Q: What is the target, and where does the binder sit?

A: It is a Fur family transcriptional regulator from Streptomyces. A 63-residue minibinder lays its strands across a site made of helices, strands and connecting loops. The structures here are computed, so every effect on binding is a prediction rather than a measurement.

Q: Here is the target: MGSQLPGQAGATATPTPSDMLRGCGLRATSNRRYILDLLGERDVHLSSTEVQEALRRMGGRVDPATVYRSLEALAAVGLAHVVDGPGVRRYGAGAEPHHHAICCRCGRVQDLPLHDLAEVTRRIEELTGLRPDAGGSMLFHGLCASCAD

And the starting binder: WDEIEIGDDWVILMRPLESTEDNVAILEVLLYPKGKPSPPKHNDLIAEKKDDGTAKWYLEEKQ

Predicted starting complex, target first:
Amino acid sequence: MGSQLPGQAGATATPTPSDMLRGCGLRATSNRRYILDLLGERDVHLSSTEVQEALRRMGGRVDPATVYRSLEALAAVGLAHVVDGPGVRRYGAGAEPHHHAICCRCGRVQDLPLHDLAEVTRRIEELTGLRPDAGGSMLFHGLCASCAD
Amino acid sequence: WDEIEIGDDWVILMRPLESTEDNVAILEVLLYPKGKPSPPKHNDLIAEKKDDGTAKWYLEEKQ
Repeated sequence: MGSQLPGQAGATATPTPSDMLRGCGLRATSNRRYILDLLGERDVHLSSTEVQEALRRMGGRVDPATVYRSLEALAAVGLAHVVDGPGVRRYGAGAEPHHHAICCRCGRVQDLPLHDLAEVTRRIEELTGLRPDAGGSMLFHGLCASCAD
Repeated sequence: WDEIEIGDDWVILMRPLESTEDNVAILEVLLYPKGKPSPPKHNDLIAEKKDDGTAKWYLEEKQ
């Protein structure tokens, strides 16, 4: 007997961007919601300028400073993460820390999720005796499959 | 060399290199697509001990 009223934490629905933003104490503006959707695509890492262009394609003029502040706010609460590689700062989706591979030839960036690197991390710790700091991410340089041919 | 497959797409090879500093460890690291020849360039993974007892890990591209 007895069902819980709407809003109970036991609901298993995937959170919307608005839910994610409000859960972190951020106002769910349309730009922030769209940015989260944009970054949520697989292997997406975009500069602030690239985010501005994507927003413009969806229907409007976009203030560059507002886009930058939105990205930094998302990163500050863990809804986005930052890649500081060669060139400009890029942002990706992510509650989960992870590492990246960058192609030395074409510059394409791929996620190396922490789950996929757990054995590597453990082995590096064994070989070095040093445990990494919690917030770090590494940028591995290599050649992607297309460029390695 | 230690060889570790990452997901379906990548292989990492690692071996330790000798370091002259007690708070620094260095590994030679190769990252390449599974089933392809090793790339000609390397990364050195450098683990530097921080004041709080953790280490900063970072990579420098070699050659």

How does Met14Trp + Lys36Arg fare in the binder?

A: It scores below the parent sequence, meaning the best design so far. Met14, on strand 2, rests against target Val120, Arg123 and Ile124, while loop residue Lys36 forms a salt bridge with Asp149 (residues numbered above 100 are always the target's). The mutant has no reliable placement, so crowding by tryptophan is only a guess.

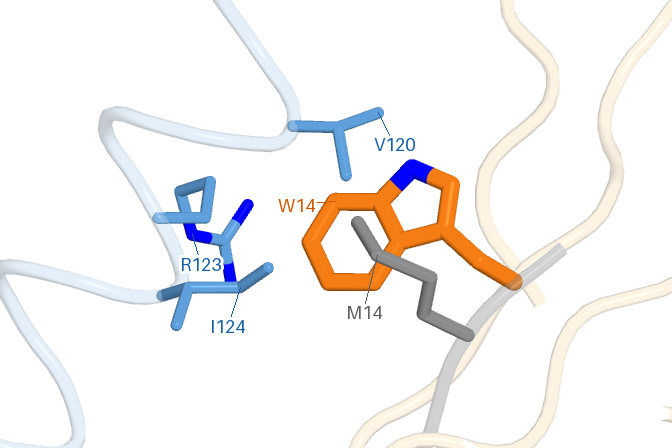
Met14Trp beside Val120, Arg123 and Ile124, with the old side chain gray, the new one orange and target residues blue. Throughout, dashed lines are the polar contacts of just the one model drawn; the text counts only contacts that most of the models share.

Q: What about Leu27Ala + Asn43Ala?

A: The calculation disfavors it. Leu27 on strand 3 touches Ile124, Leu127 and Thr128, and Asn43 on strand 4 hydrogen-bonds to the His141 backbone. Alanines would plausibly give up both roles, though the mutant's pose is uncertain.

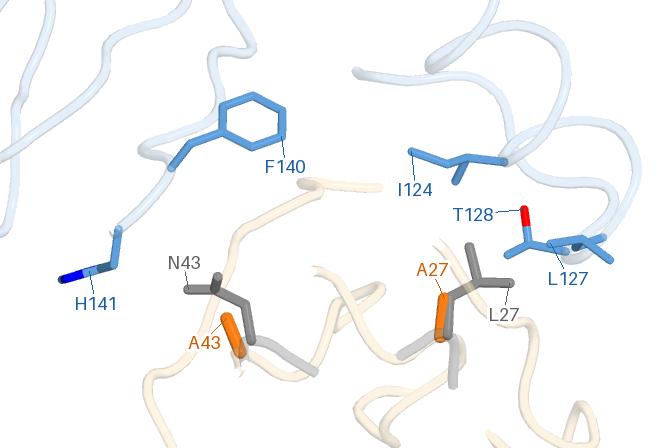
Leu27Ala + Asn43Ala with target Ile124, Leu127, Thr128 and His141.

Q: And Ile6Leu + Trp10Thr?

A: This pair is expected to reduce affinity. Ile6 on strand 1 meets Asp116, Leu117 and Val120; Trp10 on strand 2 covers Ala101, Gln110 and Leu112. Losing the broad ring may matter, but no dependable complex emerges, and neither change is isolated.

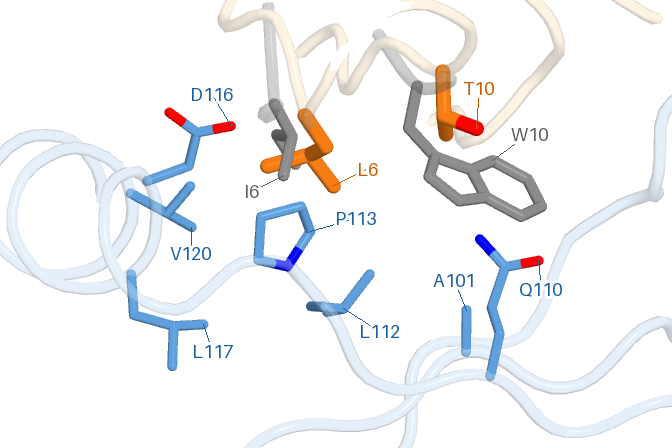
Ile6Leu + Trp10Thr with target Ala101, Gln110, Leu117 and Val120.

Q: What does Ile6Lys + Lys36Thr do?

A: The modelled interaction gets weaker, with no trustworthy pose. Lysine may sit poorly by nonpolar Leu117 and Val120, and threonine lacks the charge to pair with Asp149.

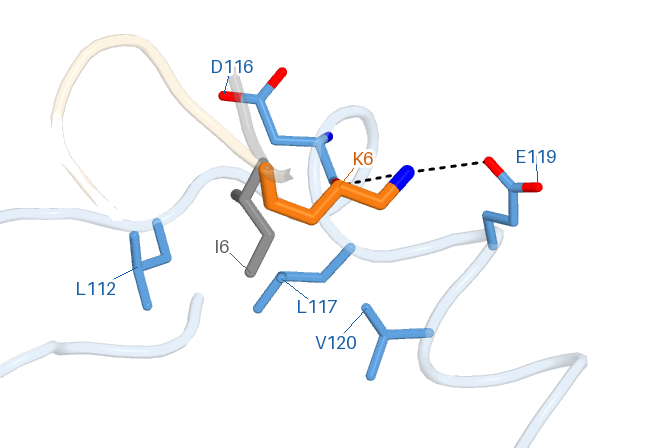
Ile6Lys near target Asp116, Leu117 and Val120.

Q: How about Lys49Glu + Leu59Ile?

A: It scores about level with the parent sequence, which stays. Position 49 on strand 4 touches Leu130 with either charge. On strand 5, isoleucine keeps leucine's contacts with Met138 and Phe140 and adds Leu139, without evident benefit.

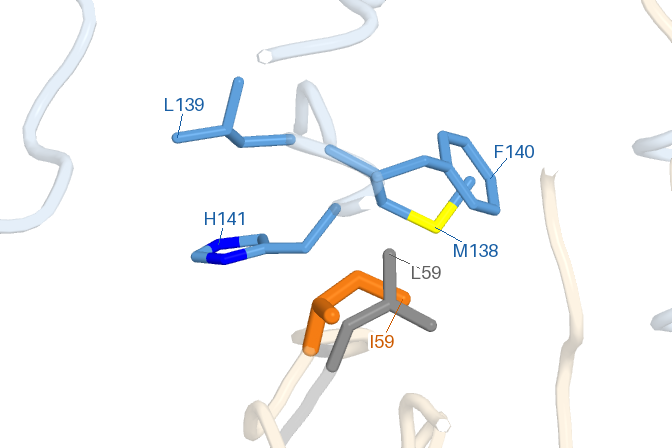
Leu59Ile beside target Met138, Leu139 and Phe140.

Q: And Met14Gln + Glu61Lys?

A: This mutant is disfavored by the calculation. Glutamine brings a polar amide where methionine meets Val120 and Ile124, and lysine reverses a strand 5 charge beside His141. Either could hurt, but the binder's placement is too uncertain to tell.

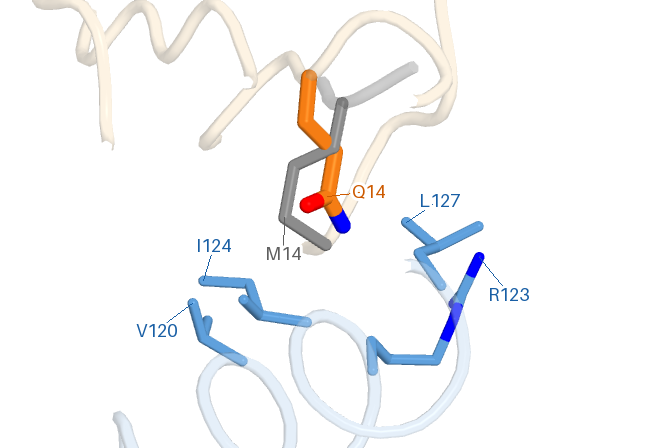
Met14Gln with target Val120, Arg123 and Ile124.

Q: What happens with Leu45Pro?

A: The modelled interface deteriorates. Leu45 on strand 4 lies against Ile124 and Met138, whereas the mutant finds no convincing pose. Proline lacks a backbone NH and probably disturbs the strand.

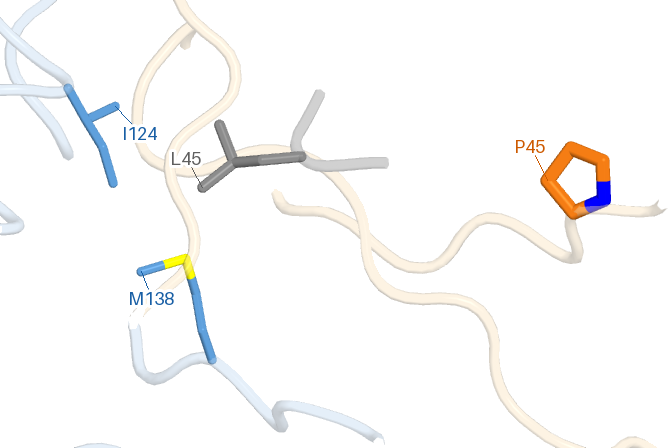
Leu45Pro laid onto the earlier design's pose, near target Ile124 and Met138.

Q: What about Leu59Ala + Glu61Asn?

A: Predicted affinity is about unchanged, and the pair is not kept. Alanine gives up Met138 and Phe140 and only grazes Leu139, while asparagine still meets His141. Leucine's bulk seems dispensable here.

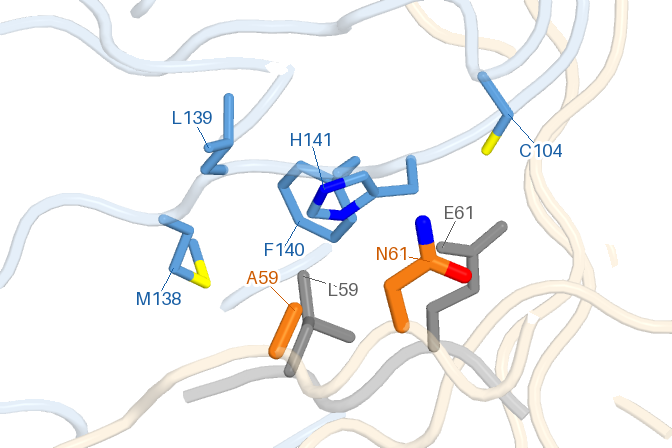
Leu59Ala + Glu61Asn with target Met138, Leu139, Phe140 and His141.

Q: And Ile4Val?

A: The calculation has no real preference, so isoleucine stays. The smaller valine reaches the same helix residues from strand 1: Glu119, Val120 and Arg123.

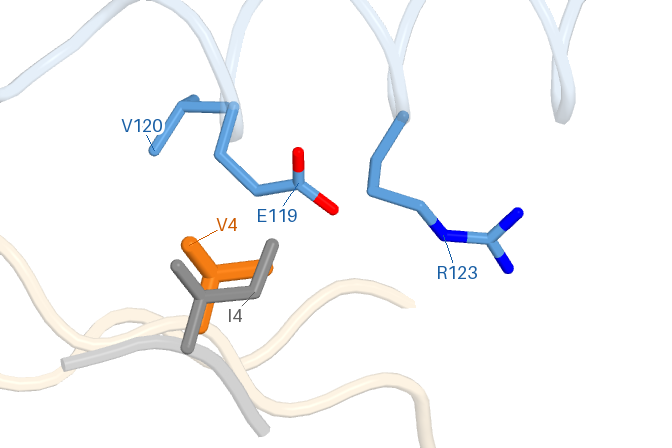
Ile4Val beside target Glu119, Val120 and Arg123.

Q: How does Lys41Val + Trp57Tyr fare?

A: It scores far above the parent sequence and replaces it. Lys41 on strand 4 has no lasting target contact, whereas valine, well suited to strands, nestles against Cys104, His141 and Gly142. On strand 5, tyrosine retains tryptophan's contacts with Thr121, Ile124, Pro132 and Met138, adds Arg131, and hydrogen-bonds to the backbone of Glu125 and Leu130, presumably through its hydroxyl. The gains apparently outweigh some lost packing at binder Trp10, Pro33 and Lys36, but neither change can take the credit alone.

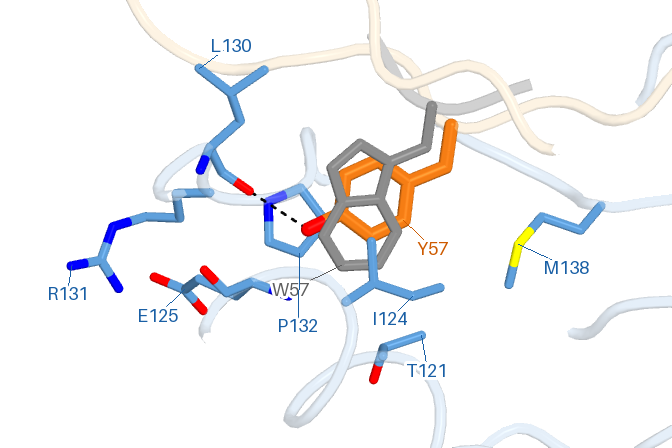
Trp57Tyr among target Ile124, Glu125, Leu130, Pro132 and Met138.

Q: What does Ile4Phe do?

A: It is expected to enhance affinity and is carried forward. In this parent sequence, Ile4 touches Glu119 and Val120; phenylalanine also reaches Arg123. Since valine earlier makes little difference, the ring's greater reach along the helix may be what helps, though neighboring contacts shift too.

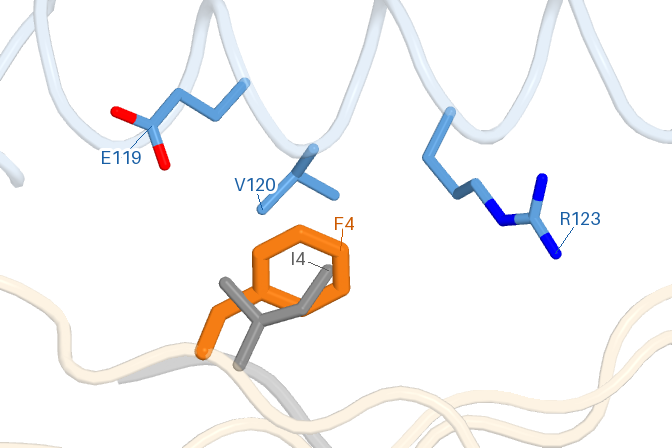
Ile4Phe with target Glu119, Val120 and Arg123.

Q: And Leu27Pro?

A: The modelled interaction gets weaker. Position 27 trades Ile124 for Leu127, while binder Met14 loses Val120 and binder Ala25 loses Thr128. Proline may distort strand 3 and shift the packing around it.

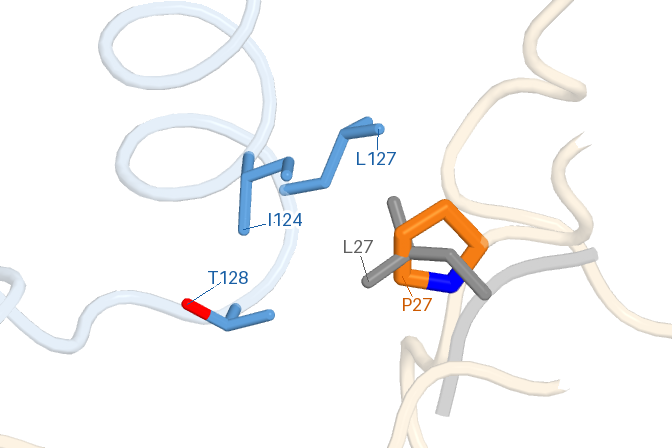
Leu27Pro near target Ile124, Leu127 and Thr128.

Q: What about Leu31Phe + Glu61Leu?

A: The modelled interface improves, and both changes join the parent sequence. On strand 3, phenylalanine keeps Phe140, His141 and Gly142 and adds Ala101. Leu61 keeps His141 and adds Cys104. Fuller nonpolar coverage may explain the gain, despite lost contacts at binder Ile6 and Gly7, but each change's share is unknown.

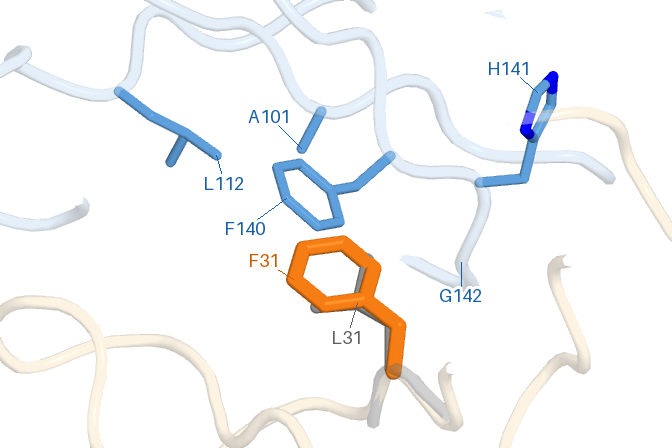
Leu31Phe with target Ala101, Phe140, His141 and Gly142.

Q: How about Ser38Asp?

A: It scores about the same and is left behind. This loop serine only brushes Ala148, and aspartate finds no steady partner.

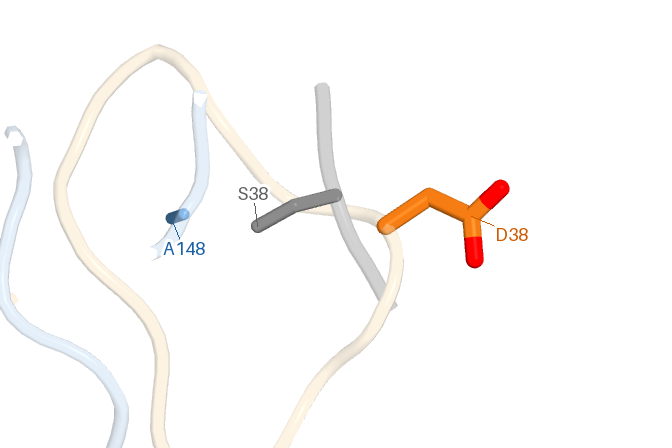
Ser38Asp near target Ala148.

Q: And Asp2Glu + Lys56Arg?

A: Expected affinity hardly moves, so the parent sequence stands. Either acid at position 2 on strand 1 forms a salt bridge with Arg123, and either base at 56 on strand 5 merely skims Asp133.

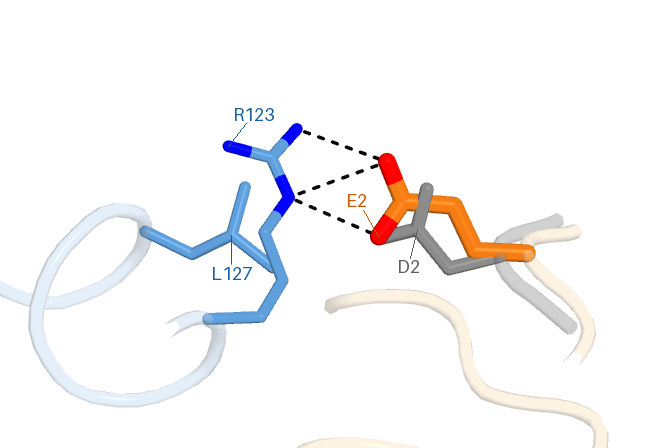
Asp2Glu with target Arg123 and Leu127.

Q: What happens with Trp10Phe + Pro39Ala?

A: The calculation rates it about even, and it is not adopted. Phenylalanine keeps Ala101 and Gln110, swaps Leu143 for Leu112, and loses tryptophan's hydrogen bond to Gln110. In the loop, Ala39 reaches Ala148 where proline has no stable contact. Gains and losses may cancel.

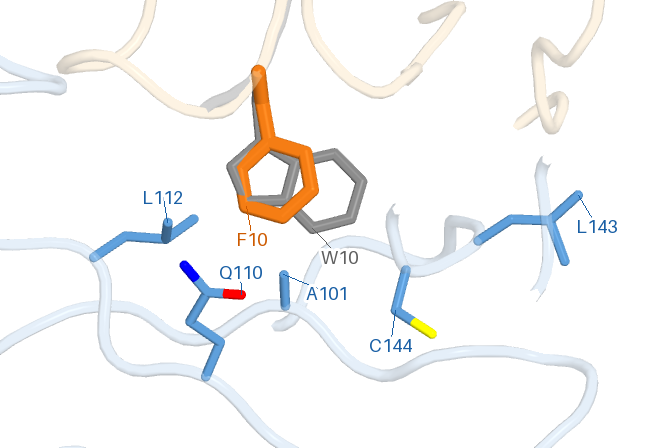
Trp10Phe among target Ala101, Gln110, Leu112 and Leu143.

Q: And Lys56Arg + Leu59Ala?

A: The modelled interaction is about as strong, leaving the parent sequence in place. Position 56 still just grazes Asp133. Ala59 keeps Phe140 but loses Met138 and Leu139, and binder Leu45 gains Phe140, perhaps compensating.

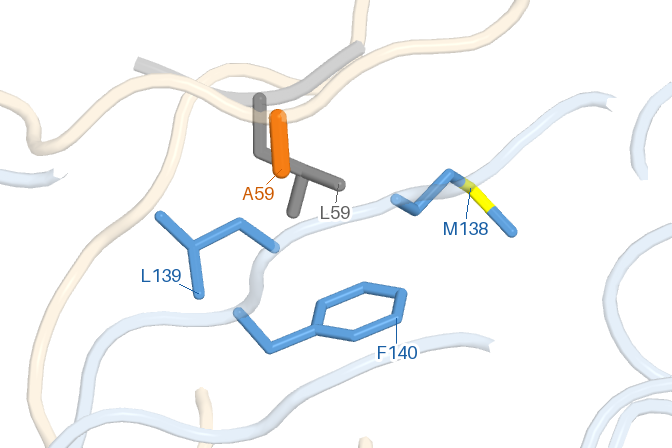
Leu59Ala beside target Met138, Leu139 and Phe140.

Q: Which design comes out best overall?

A: The one carrying Ile4Phe + Leu31Phe + Lys41Val + Trp57Tyr + Glu61Leu scores far above the start, with a confidently predicted interface.

Its sequence is: WDEFEIGDDWVILMRPLESTEDNVAILEVLFYPKGKPSPPVHNDLIAEKKDDGTAKYYLELKQ

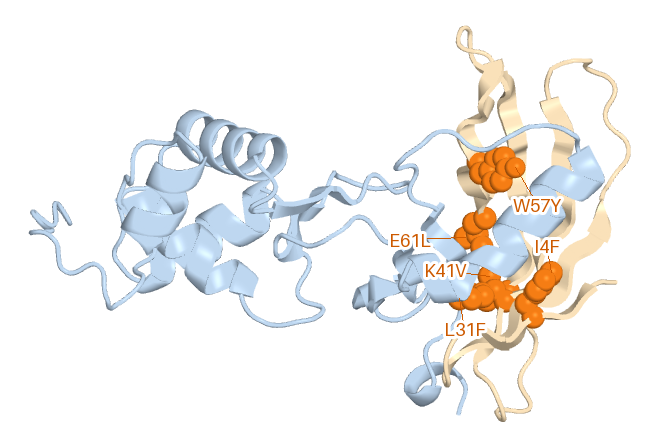
The whole final complex, with the target pale blue, the binder pale orange and side chains that differ from the start as orange spheres.

Q: What does this target want from a binder?

A: The predictions favor a largely nonpolar sheet face with polar anchors. Against the target helix, that means an aromatic ring at binder position 4, methionine at 14 and an acid at 2 for Arg123. Around Ala101, Cys104 and Phe140 to Gly142, they favor rings at 10 and 31 and aliphatic side chains at 41 and 61. Tyrosine at 57 combines packing with hydrogen bonds to the target backbone, which Asn43 also engages. Support for Val41 with Tyr57, and Phe31 with Leu61, comes only in pairs.

Positions 38, 49, 56 and 59 appear tolerant of the changes tried. The predictions argue against proline at strand positions 27 and 45 and, less certainly, against polar replacements at 6, 10 and 14 or a bulky ring at 14.